# Side-chain changes in a nanobody directed at DNA polymerase III subunit gamma/tau

## The starting interface

The starting design is a 122-residue nanobody modelled against a sequence from Escherichia coli DNA polymerase III subunit gamma/tau.

Starting nanobody: QVQLQESGGGLVQAGGSLRLSCAASGNIPGIYVTGWYRQAPGKEREFVASISSDGITNYADSVKGRFTISRDNAKNTVYLQMNSLKPEDTAVYYCAVFMLRGSSPNVITIYWGQGTQVTVSS

Target: MYEGDAAYKAALDKALKPVGLSGMFGKGGYMDGPGGNVTPVTINGTVWLQGDGCKANTCGWDFIVTLYNPKTHEVVGYRYFGLDDPAYLVWFGEIGVHEFAYLVKNYVAAVN

Here is the predicted structure of the unmutated complex.
Amino acid sequence: MYEGDAAYKAALDKALKPVGLSGMFGKGGYMDGPGGNVTPVTINGTVWLQGDGCKANTCGWDFIVTLYNPKTHEVVGYRYFGLDDPAYLVWFGEIGVHEFAYLVKNYVAAVN
Amino acid sequence: QVQLQESGGGLVQAGGSLRLSCAASGNIPGIYVTGWYRQAPGKEREFVASISSDGITNYADSVKGRFTISRDNAKNTVYLQMNSLKPEDTAVYYCAVFMLRGSSPNVITIYWGQGTQVTVSS
Repeated sequence: MYEGDAAYKAALDKALKPVGLSGMFGKGGYMDGPGGNVTPVTINGTVWLQGDGCKANTCGWDFIVTLYNPKTHEVVGYRYFGLDDPAYLVWFGEIGVHEFAYLVKNYVAAVN
Repeated sequence: QVQLQESGGGLVQAGGSLRLSCAASGNIPGIYVTGWYRQAPGKEREFVASISSDGITNYADSVKGRFTISRDNAKNTVYLQMNSLKPEDTAVYYCAVFMLRGSSPNVITIYWGQGTQVTVSS
């Protein structure tokens, strides 16, 4: 968990504000629960840190995936709403086509 | 807003080939990415391949060099050519489209097909 990096937390909160999801690091938030490790990935020549977040027992249908650029402090990613019909994603940040293709490649809803 | 029909699944011997089709109807211009996913019994659904509206393709490492995704815009159909099939490719294969929502620029809606069974016998 990349939880101690204040720059990461600030960048994530800034990216989530326009979609109404700021405050994800508070108690009961997506980054306060079970989640994956922060993993470096290279997408079209840009190095990102990938983070995943979900609340307890929701990781199959309500989760957040983030890419953080530690050089620029940009965040892009999505929150997945798998229980709705149709399911949908809410994107945040300025997503490029290569980052979008990567993010949909690596995560698929278990619920359908 | 969009309906998907997968076809082309079936039973095939290891080393064989199949071509899956995903025909789309409805709001075609709204489709941003079409992908193929698969789910074997007792496993989570996993990514196989995708193609963007701009033609950018991606593949899972497990299928690179064996599977090819392509699009026929005249038929609004995306294909998955599966060559050199192995028993571990056995799964239900699902087509999914990722739709841009014009009134909500940060929202992408996901539509799933009902799936087609692929069974590879040894």

Every structure and effect reported here rests on computation rather than measurement. Numbering is sequential along each chain, not by an antibody scheme, and all mutations are in the binder.

Binder CDR3 runs alongside a target strand and its adjoining loop, with Asn106, Ile108 and Ile110 forming backbone hydrogen bonds to target Trp91, Leu89 and Ala87, respectively. Binder Tyr32, Val33 and Phe98 gather around Phe100 on a target helix. Ile56 of CDR2 meets that helix at target Val97 and His98, while framework Tyr37 and Phe47 lie farther along it.

## The CDRs around target Phe100, Lys105 and Pro86

Step 1 combines Val33Ala and Tyr59Ile, and the predicted effect on binding is negative. In the starting design, Val33 of CDR1 rests against target Phe100, and Tyr59 of CDR2 hydrogen-bonds through its backbone to target Lys105. Alanine may cover the aromatic ring less well, but the variant cannot be placed reliably, so its contacts are unknown.

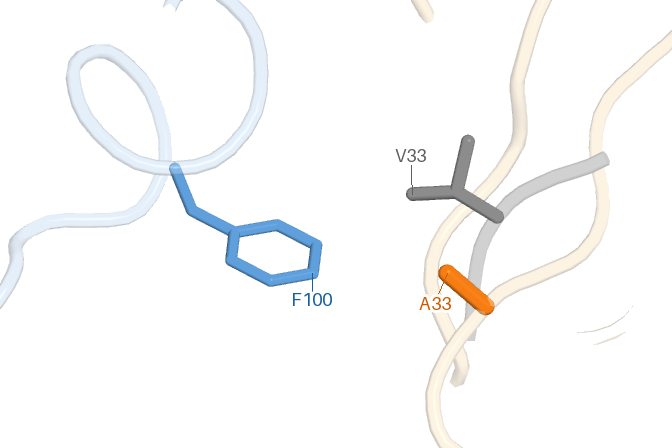
Val33Ala beside target Phe100, with the old side chain in gray, the new one in orange and the target residue in blue. Dashes in these pictures mark polar contacts in a single prediction; a bond that most other predictions lack is treated as absent in the text.

In step 2, Tyr59Asn with Phe98Leu is predicted to bind more weakly than the running best. Phe98 of CDR3 spans target Leu89, Phe100 and Val104, a nonpolar patch joining strand and helix. Leucine may fill this space less completely, although the variant's position is too uncertain to confirm that.

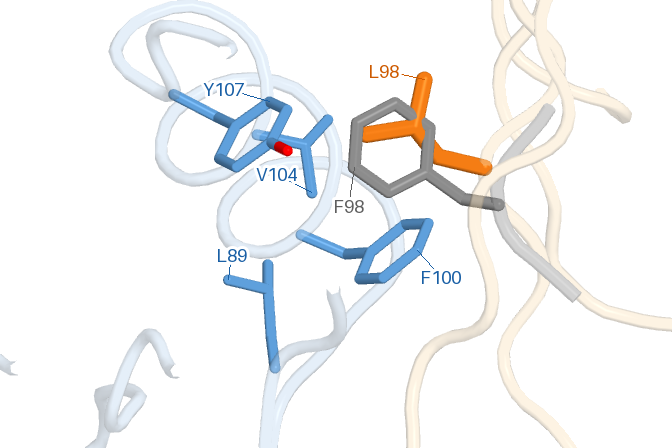
Phe98Leu with target Leu89, Phe100, Val104 and Tyr107.

The step 3 variant, Phe98Ile with Thr109Tyr and Tyr111Leu, is computed to lower affinity. It removes the same binder ring and alters two CDR3 residues that lean on target Pro86. No dependable arrangement emerges, and the loss cannot be assigned to any one mutation.

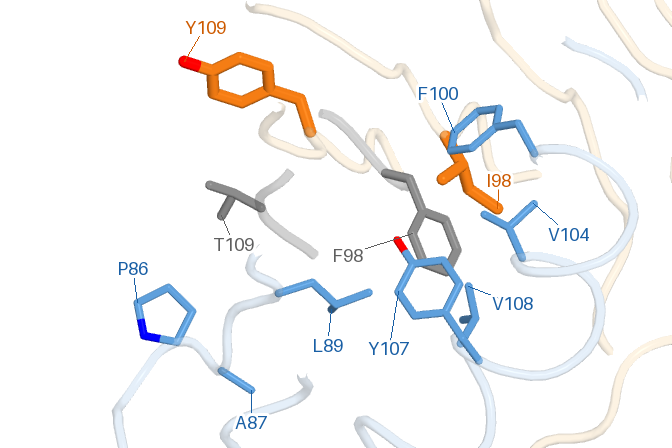
Phe98Ile and Thr109Tyr with target residues including Pro86, Leu89, Phe100 and Val104.

Step 4 introduces Tyr59Phe and Tyr111Trp, and the modelled hold on the target is looser. Both positions stay aromatic, and the backbone bond from binder Tyr59 to target Lys105 does not use the lost hydroxyl. Tryptophan may fit poorly beside target Pro86, but without a reliable complex the cause remains open.

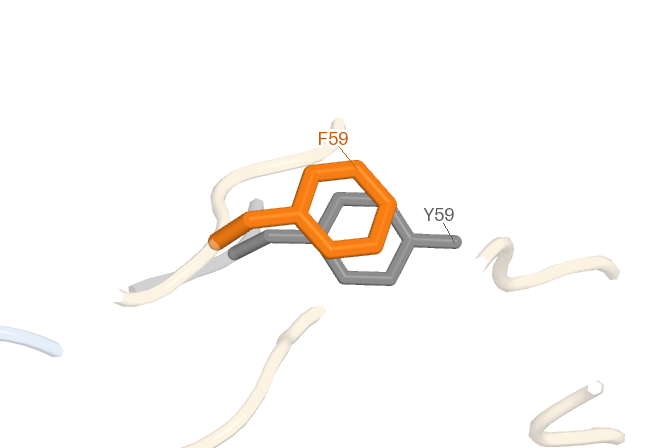
Tyr59Phe, with no target residue near enough to be drawn.

In step 5, Tyr32Leu and Thr109Asp together have a large positive effect on predicted binding. Binder Leu32 still contacts target Phe100, and binder Asp109 still contacts target Pro86, so the contacts alone do not explain the gain. Leucine may sit more comfortably against the ring than the larger, more polar tyrosine. Both mutations enter the running best.

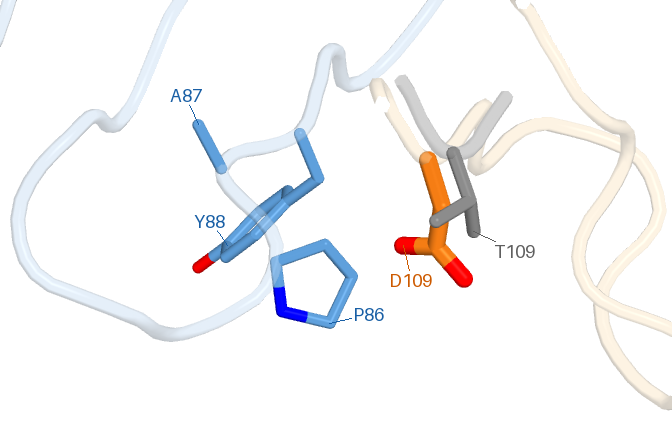
Thr109Asp with target Pro86, Ala87 and Tyr88.

## The helix face and the neighbouring strand

The step 6 variant, Ile56Leu with Ile108Ser, is expected to be a far weaker binder. In the running best, Ile56 only grazes target Val97, whereas Ile108 pairs its backbone with target Leu89 and lays its side chain on target Phe100. A small polar serine would plausibly give up that hydrophobic contact, though the variant has no trustworthy placement.

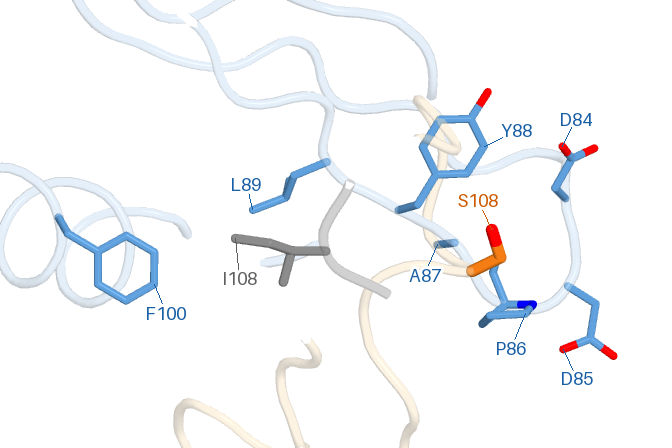
Ile108Ser laid onto the earlier design's pose, with target Asp84 through Leu89 and Phe100.

Step 7 brings Val33Leu, Asp54Ser and Asn58Asp, a combination predicted to enhance affinity. The longer Leu33 keeps target Phe100 and also reaches target Ala101 and Val104. In CDR2, Asp58 turns a marginal contact into a salt bridge with target Lys105, while Ser54 just brushes target Val97. Wider nonpolar coverage and charge pairing are both plausible contributors, and all three mutations are carried forward.

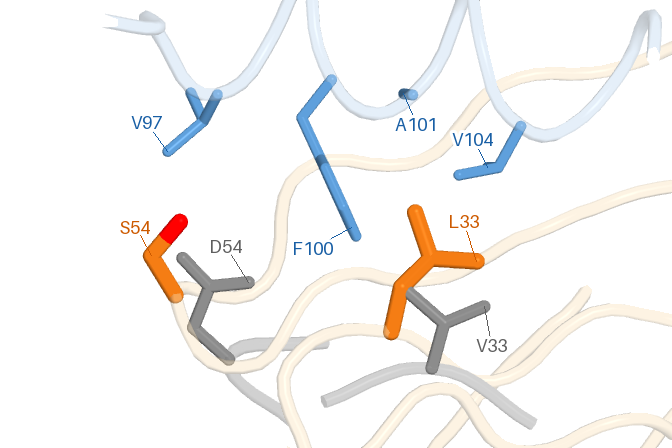
Val33Leu and Asp54Ser with target Val97, Phe100, Ala101 and Val104.

With Leu32Ser, Leu33Ala and Tyr111Thr in step 8, the computed hold is looser than that of the running best. Binder Ser32 still touches target Phe100, but Ala33 retains only target Val104, and Thr111 loses target Pro86. New contacts elsewhere, including those from framework Glu44 and Arg45 to target Asn112, apparently do not compensate for the smaller side chains.

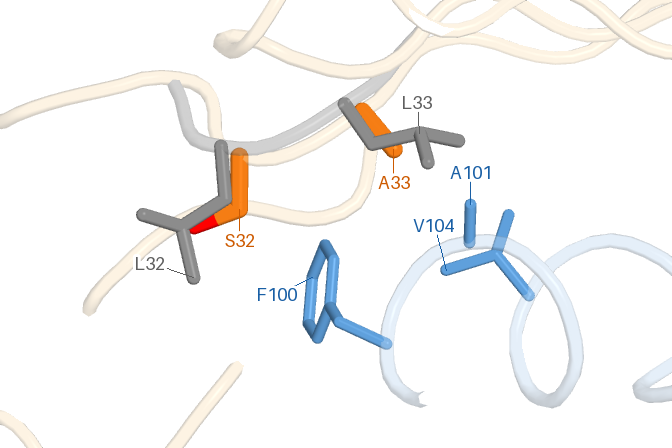
Leu33Ala and Leu32Ser with target Phe100, Ala101 and Val104.

In step 9, Arg101Thr, Ile108Val and Tyr111Val have a strongly negative predicted effect. Binder Val108 preserves the backbone bond to target Leu89 and the contact with target Trp91 but, one carbon smaller, misses target Phe100. Binder Val111 loses target Pro86, and Thr101 gives up a faint contact with target Tyr88. Backbone pairing therefore seems insufficient without the surrounding side-chain packing.

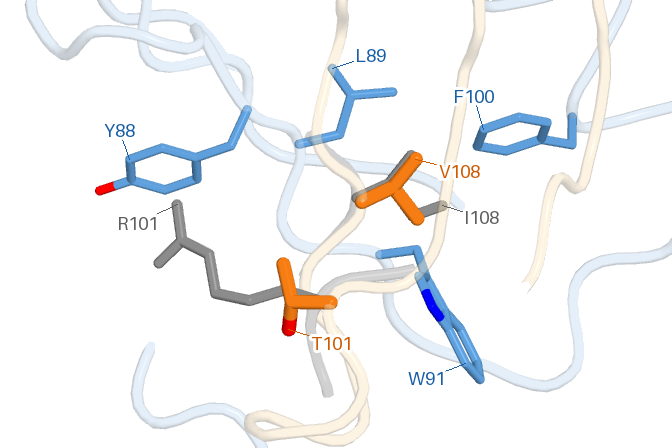
Ile108Val and Arg101Thr with target Tyr88, Leu89, Trp91 and Phe100.

Step 10 pairs Ile56Arg with Asp58Asn and yields a much weaker binder in the prediction. Arg56 stays on target Val97 but leaves target His98, and binder Leu33 loses target Ala101. Asn58 resembles aspartate in shape but is neutral, so the salt bridge to target Lys105 disappears. Lost charge pairing and thinner packing on the helix may both matter.

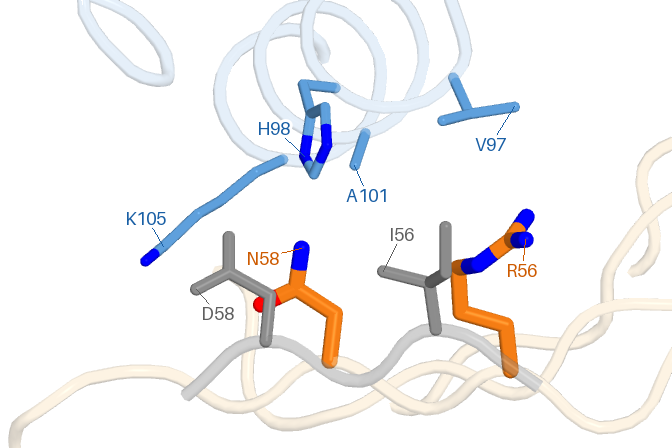
Ile56Arg and Asp58Asn with target Val97, His98, Ala101 and Lys105.

The step 11 variant, Leu32Phe with Phe98Met and Tyr111Val, is modelled as sharply affinity-lowering. Binder Phe32 keeps target Phe100, but Met98 holds only target Val104, losing target Leu89 and Tyr107. Binder Val111 scarcely reaches target Pro86, and binder Leu33, Ile56 and Ile110 also shed contacts. A flexible methionine may substitute poorly for a broad, rigid ring.

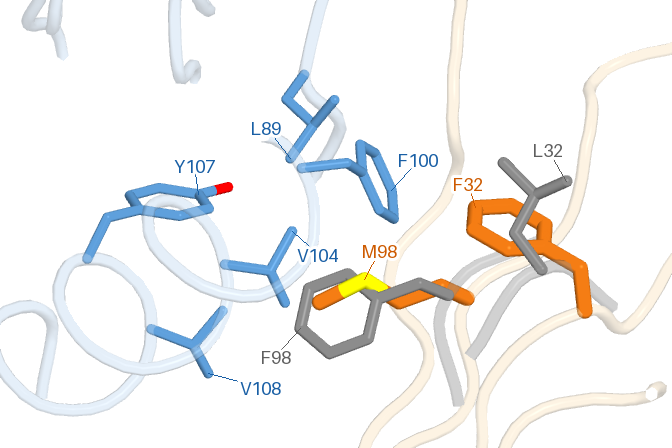
Phe98Met and Leu32Phe with target Leu89, Phe100, Val104, Tyr107 and Val108.

## CDR3 along the strand and CDR2 at target Lys105

Step 12 introduces Arg101Glu and Asn106Arg, and the expected hold is far looser. Binder Arg106 keeps the backbone pairing with target Trp91 but lacks the additional hydrogen bond that asparagine makes to that residue's backbone. Binder Glu101 loses a glancing contact with target Tyr88. The short amide may suit the strand edge better, although the charge reversal could also contribute.

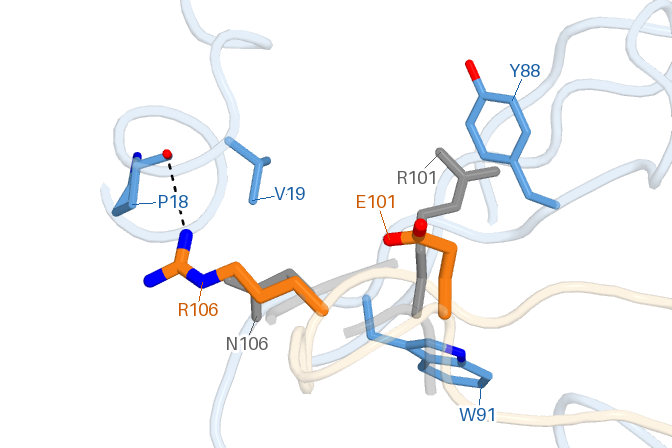
Asn106Arg and Arg101Glu with target Pro18, Val19, Tyr88 and Trp91.

In step 13, the computed effect of Asp58Ser with Asp109Trp is strongly negative. Binder Trp109 keeps target Pro86 and adds target Tyr88, but Ser58 hardly reaches target Lys105 and cannot form a salt bridge. The added aromatic contact apparently fails to offset the removal of the two acidic groups.

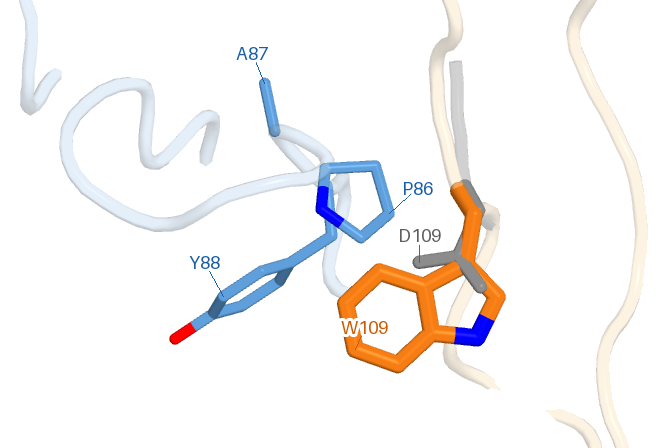
Asp109Trp with target Pro86, Ala87 and Tyr88.

In step 14, Pro105Arg with Val107Ile is predicted to bind more strongly than the running best. Binder Ile107 rests on target Tyr88 as valine does, and Arg105 lightly touches target Ile95, whereas proline has no steady partner. More nonpolar surface against the ring, or release of proline's backbone constraint, could account for the gain. Both mutations are kept.

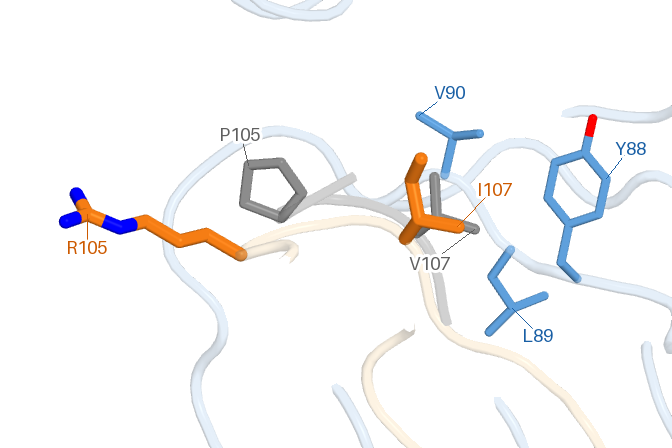
Val107Ile and Pro105Arg with target Tyr88, Leu89 and Val90.

The step 15 variant, Asp58Met with Phe98Leu, is expected to lower affinity. Binder Met58 spreads over target Ala101, Tyr102 and Lys105 but forfeits the salt bridge. Binder Leu98 keeps target Val104 and Val108 while losing target Leu89 and Phe100. The new packing, including gains by binder Tyr37 and Ile108, seems not to repay these losses.

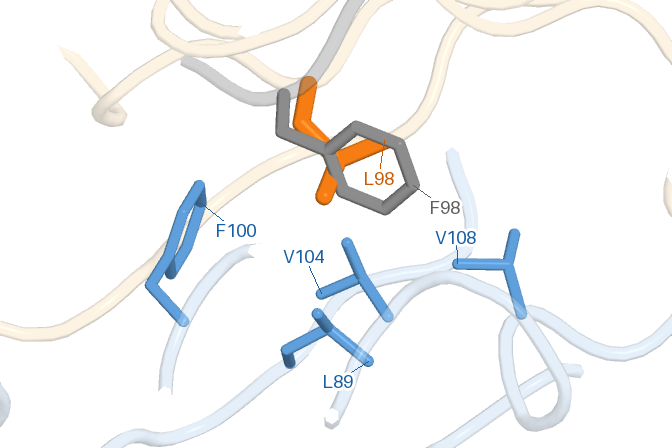
Phe98Leu with target Leu89, Phe100, Val104 and Val108.

With Asp58Glu, Ile107Met and Asp109Gly in step 16, the modelled hold is much looser. Binder Glu58 preserves the salt bridge and Met107 stays on target Tyr88, but Gly109 only skims target Pro86, and binder Phe98 loses target Phe100. Binder Arg101 even gains a salt bridge to target Asp84, so the contacts explain the drop only partly. Glycine may make the paired CDR3 segment too flexible.

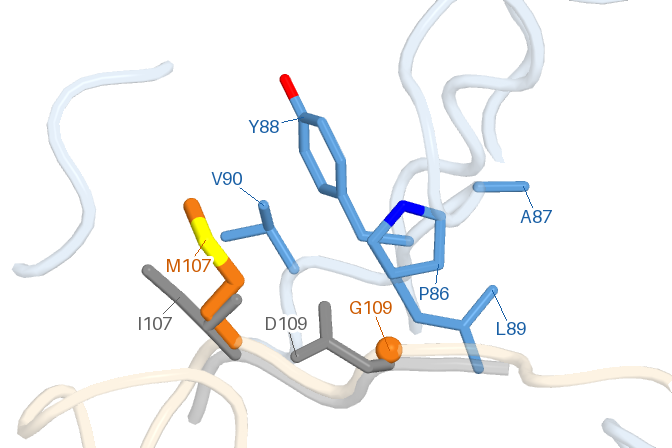
Asp109Gly and Ile107Met with target Pro86 through Val90.

In step 17, Phe98Arg and Ile108Thr have a large negative effect on predicted binding. Both original side chains contact target Phe100, and binder Phe98 also covers target Leu89, Val104 and Val108. Burying a charge and a hydroxyl in this nonpolar patch is probably costly, though the variant's contacts cannot be established.

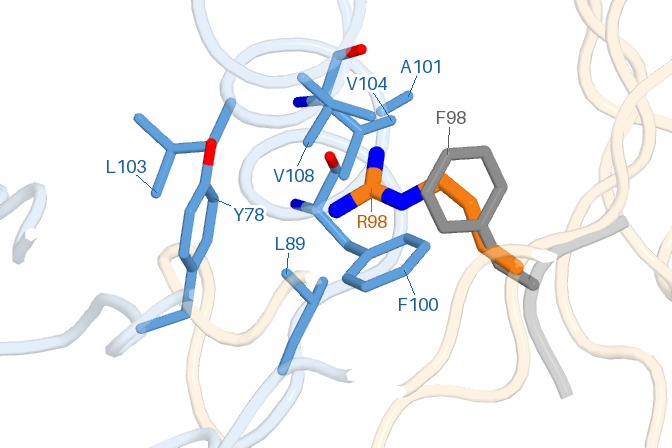
Phe98Arg laid onto the earlier design's pose, with target residues including Leu89, Phe100, Val104 and Val108.

## The whole interface

The best design overall is the step 14 variant, carrying Tyr32Leu, Val33Leu, Asp54Ser, Asn58Asp, Pro105Arg, Val107Ile and Thr109Asp. It is predicted to bind far better than the starting design, and its interface is modelled with confidence.

Final nanobody: QVQLQESGGGLVQAGGSLRLSCAASGNIPGILLTGWYRQAPGKEREFVASISSSGITDYADSVKGRFTISRDNAKNTVYLQMNSLKPEDTAVYYCAVFMLRGSSRNIIDIYWGQGTQVTVSS

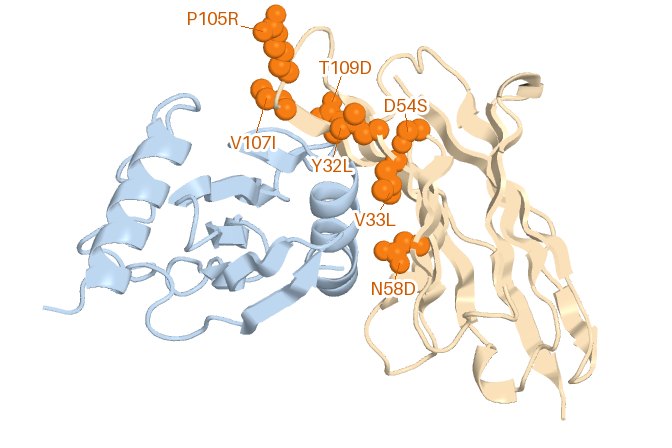
The final complex, with the target in pale blue, the binder in pale orange and the side chains that differ from the start as orange spheres.

The predictions favor a binder that covers the nonpolar surface around target Phe100 with leucines at positions 32 and 33, phenylalanine at 98 and isoleucine at 108. Along the same target helix, they favor binder Ile56 against target Val97 and His98, and binder Asp58 opposite target Lys105. CDR3 pairs with the target backbone through Asn106, Ile108 and Ile110, supported by Ile107 on target Tyr88 and by Asp109 and Tyr111 on target Pro86.

The predictions disfavor variants that replace binder Phe98 or Tyr111, shrink position 33 or 108, remove the charge at 58 or the amide at 106, or place glycine or tryptophan at 109. Because every step changes several residues, these preferences are inferred from combinations. Together they suggest that extra contacts elsewhere are a poor trade for the central packing and the salt bridge to target Lys105.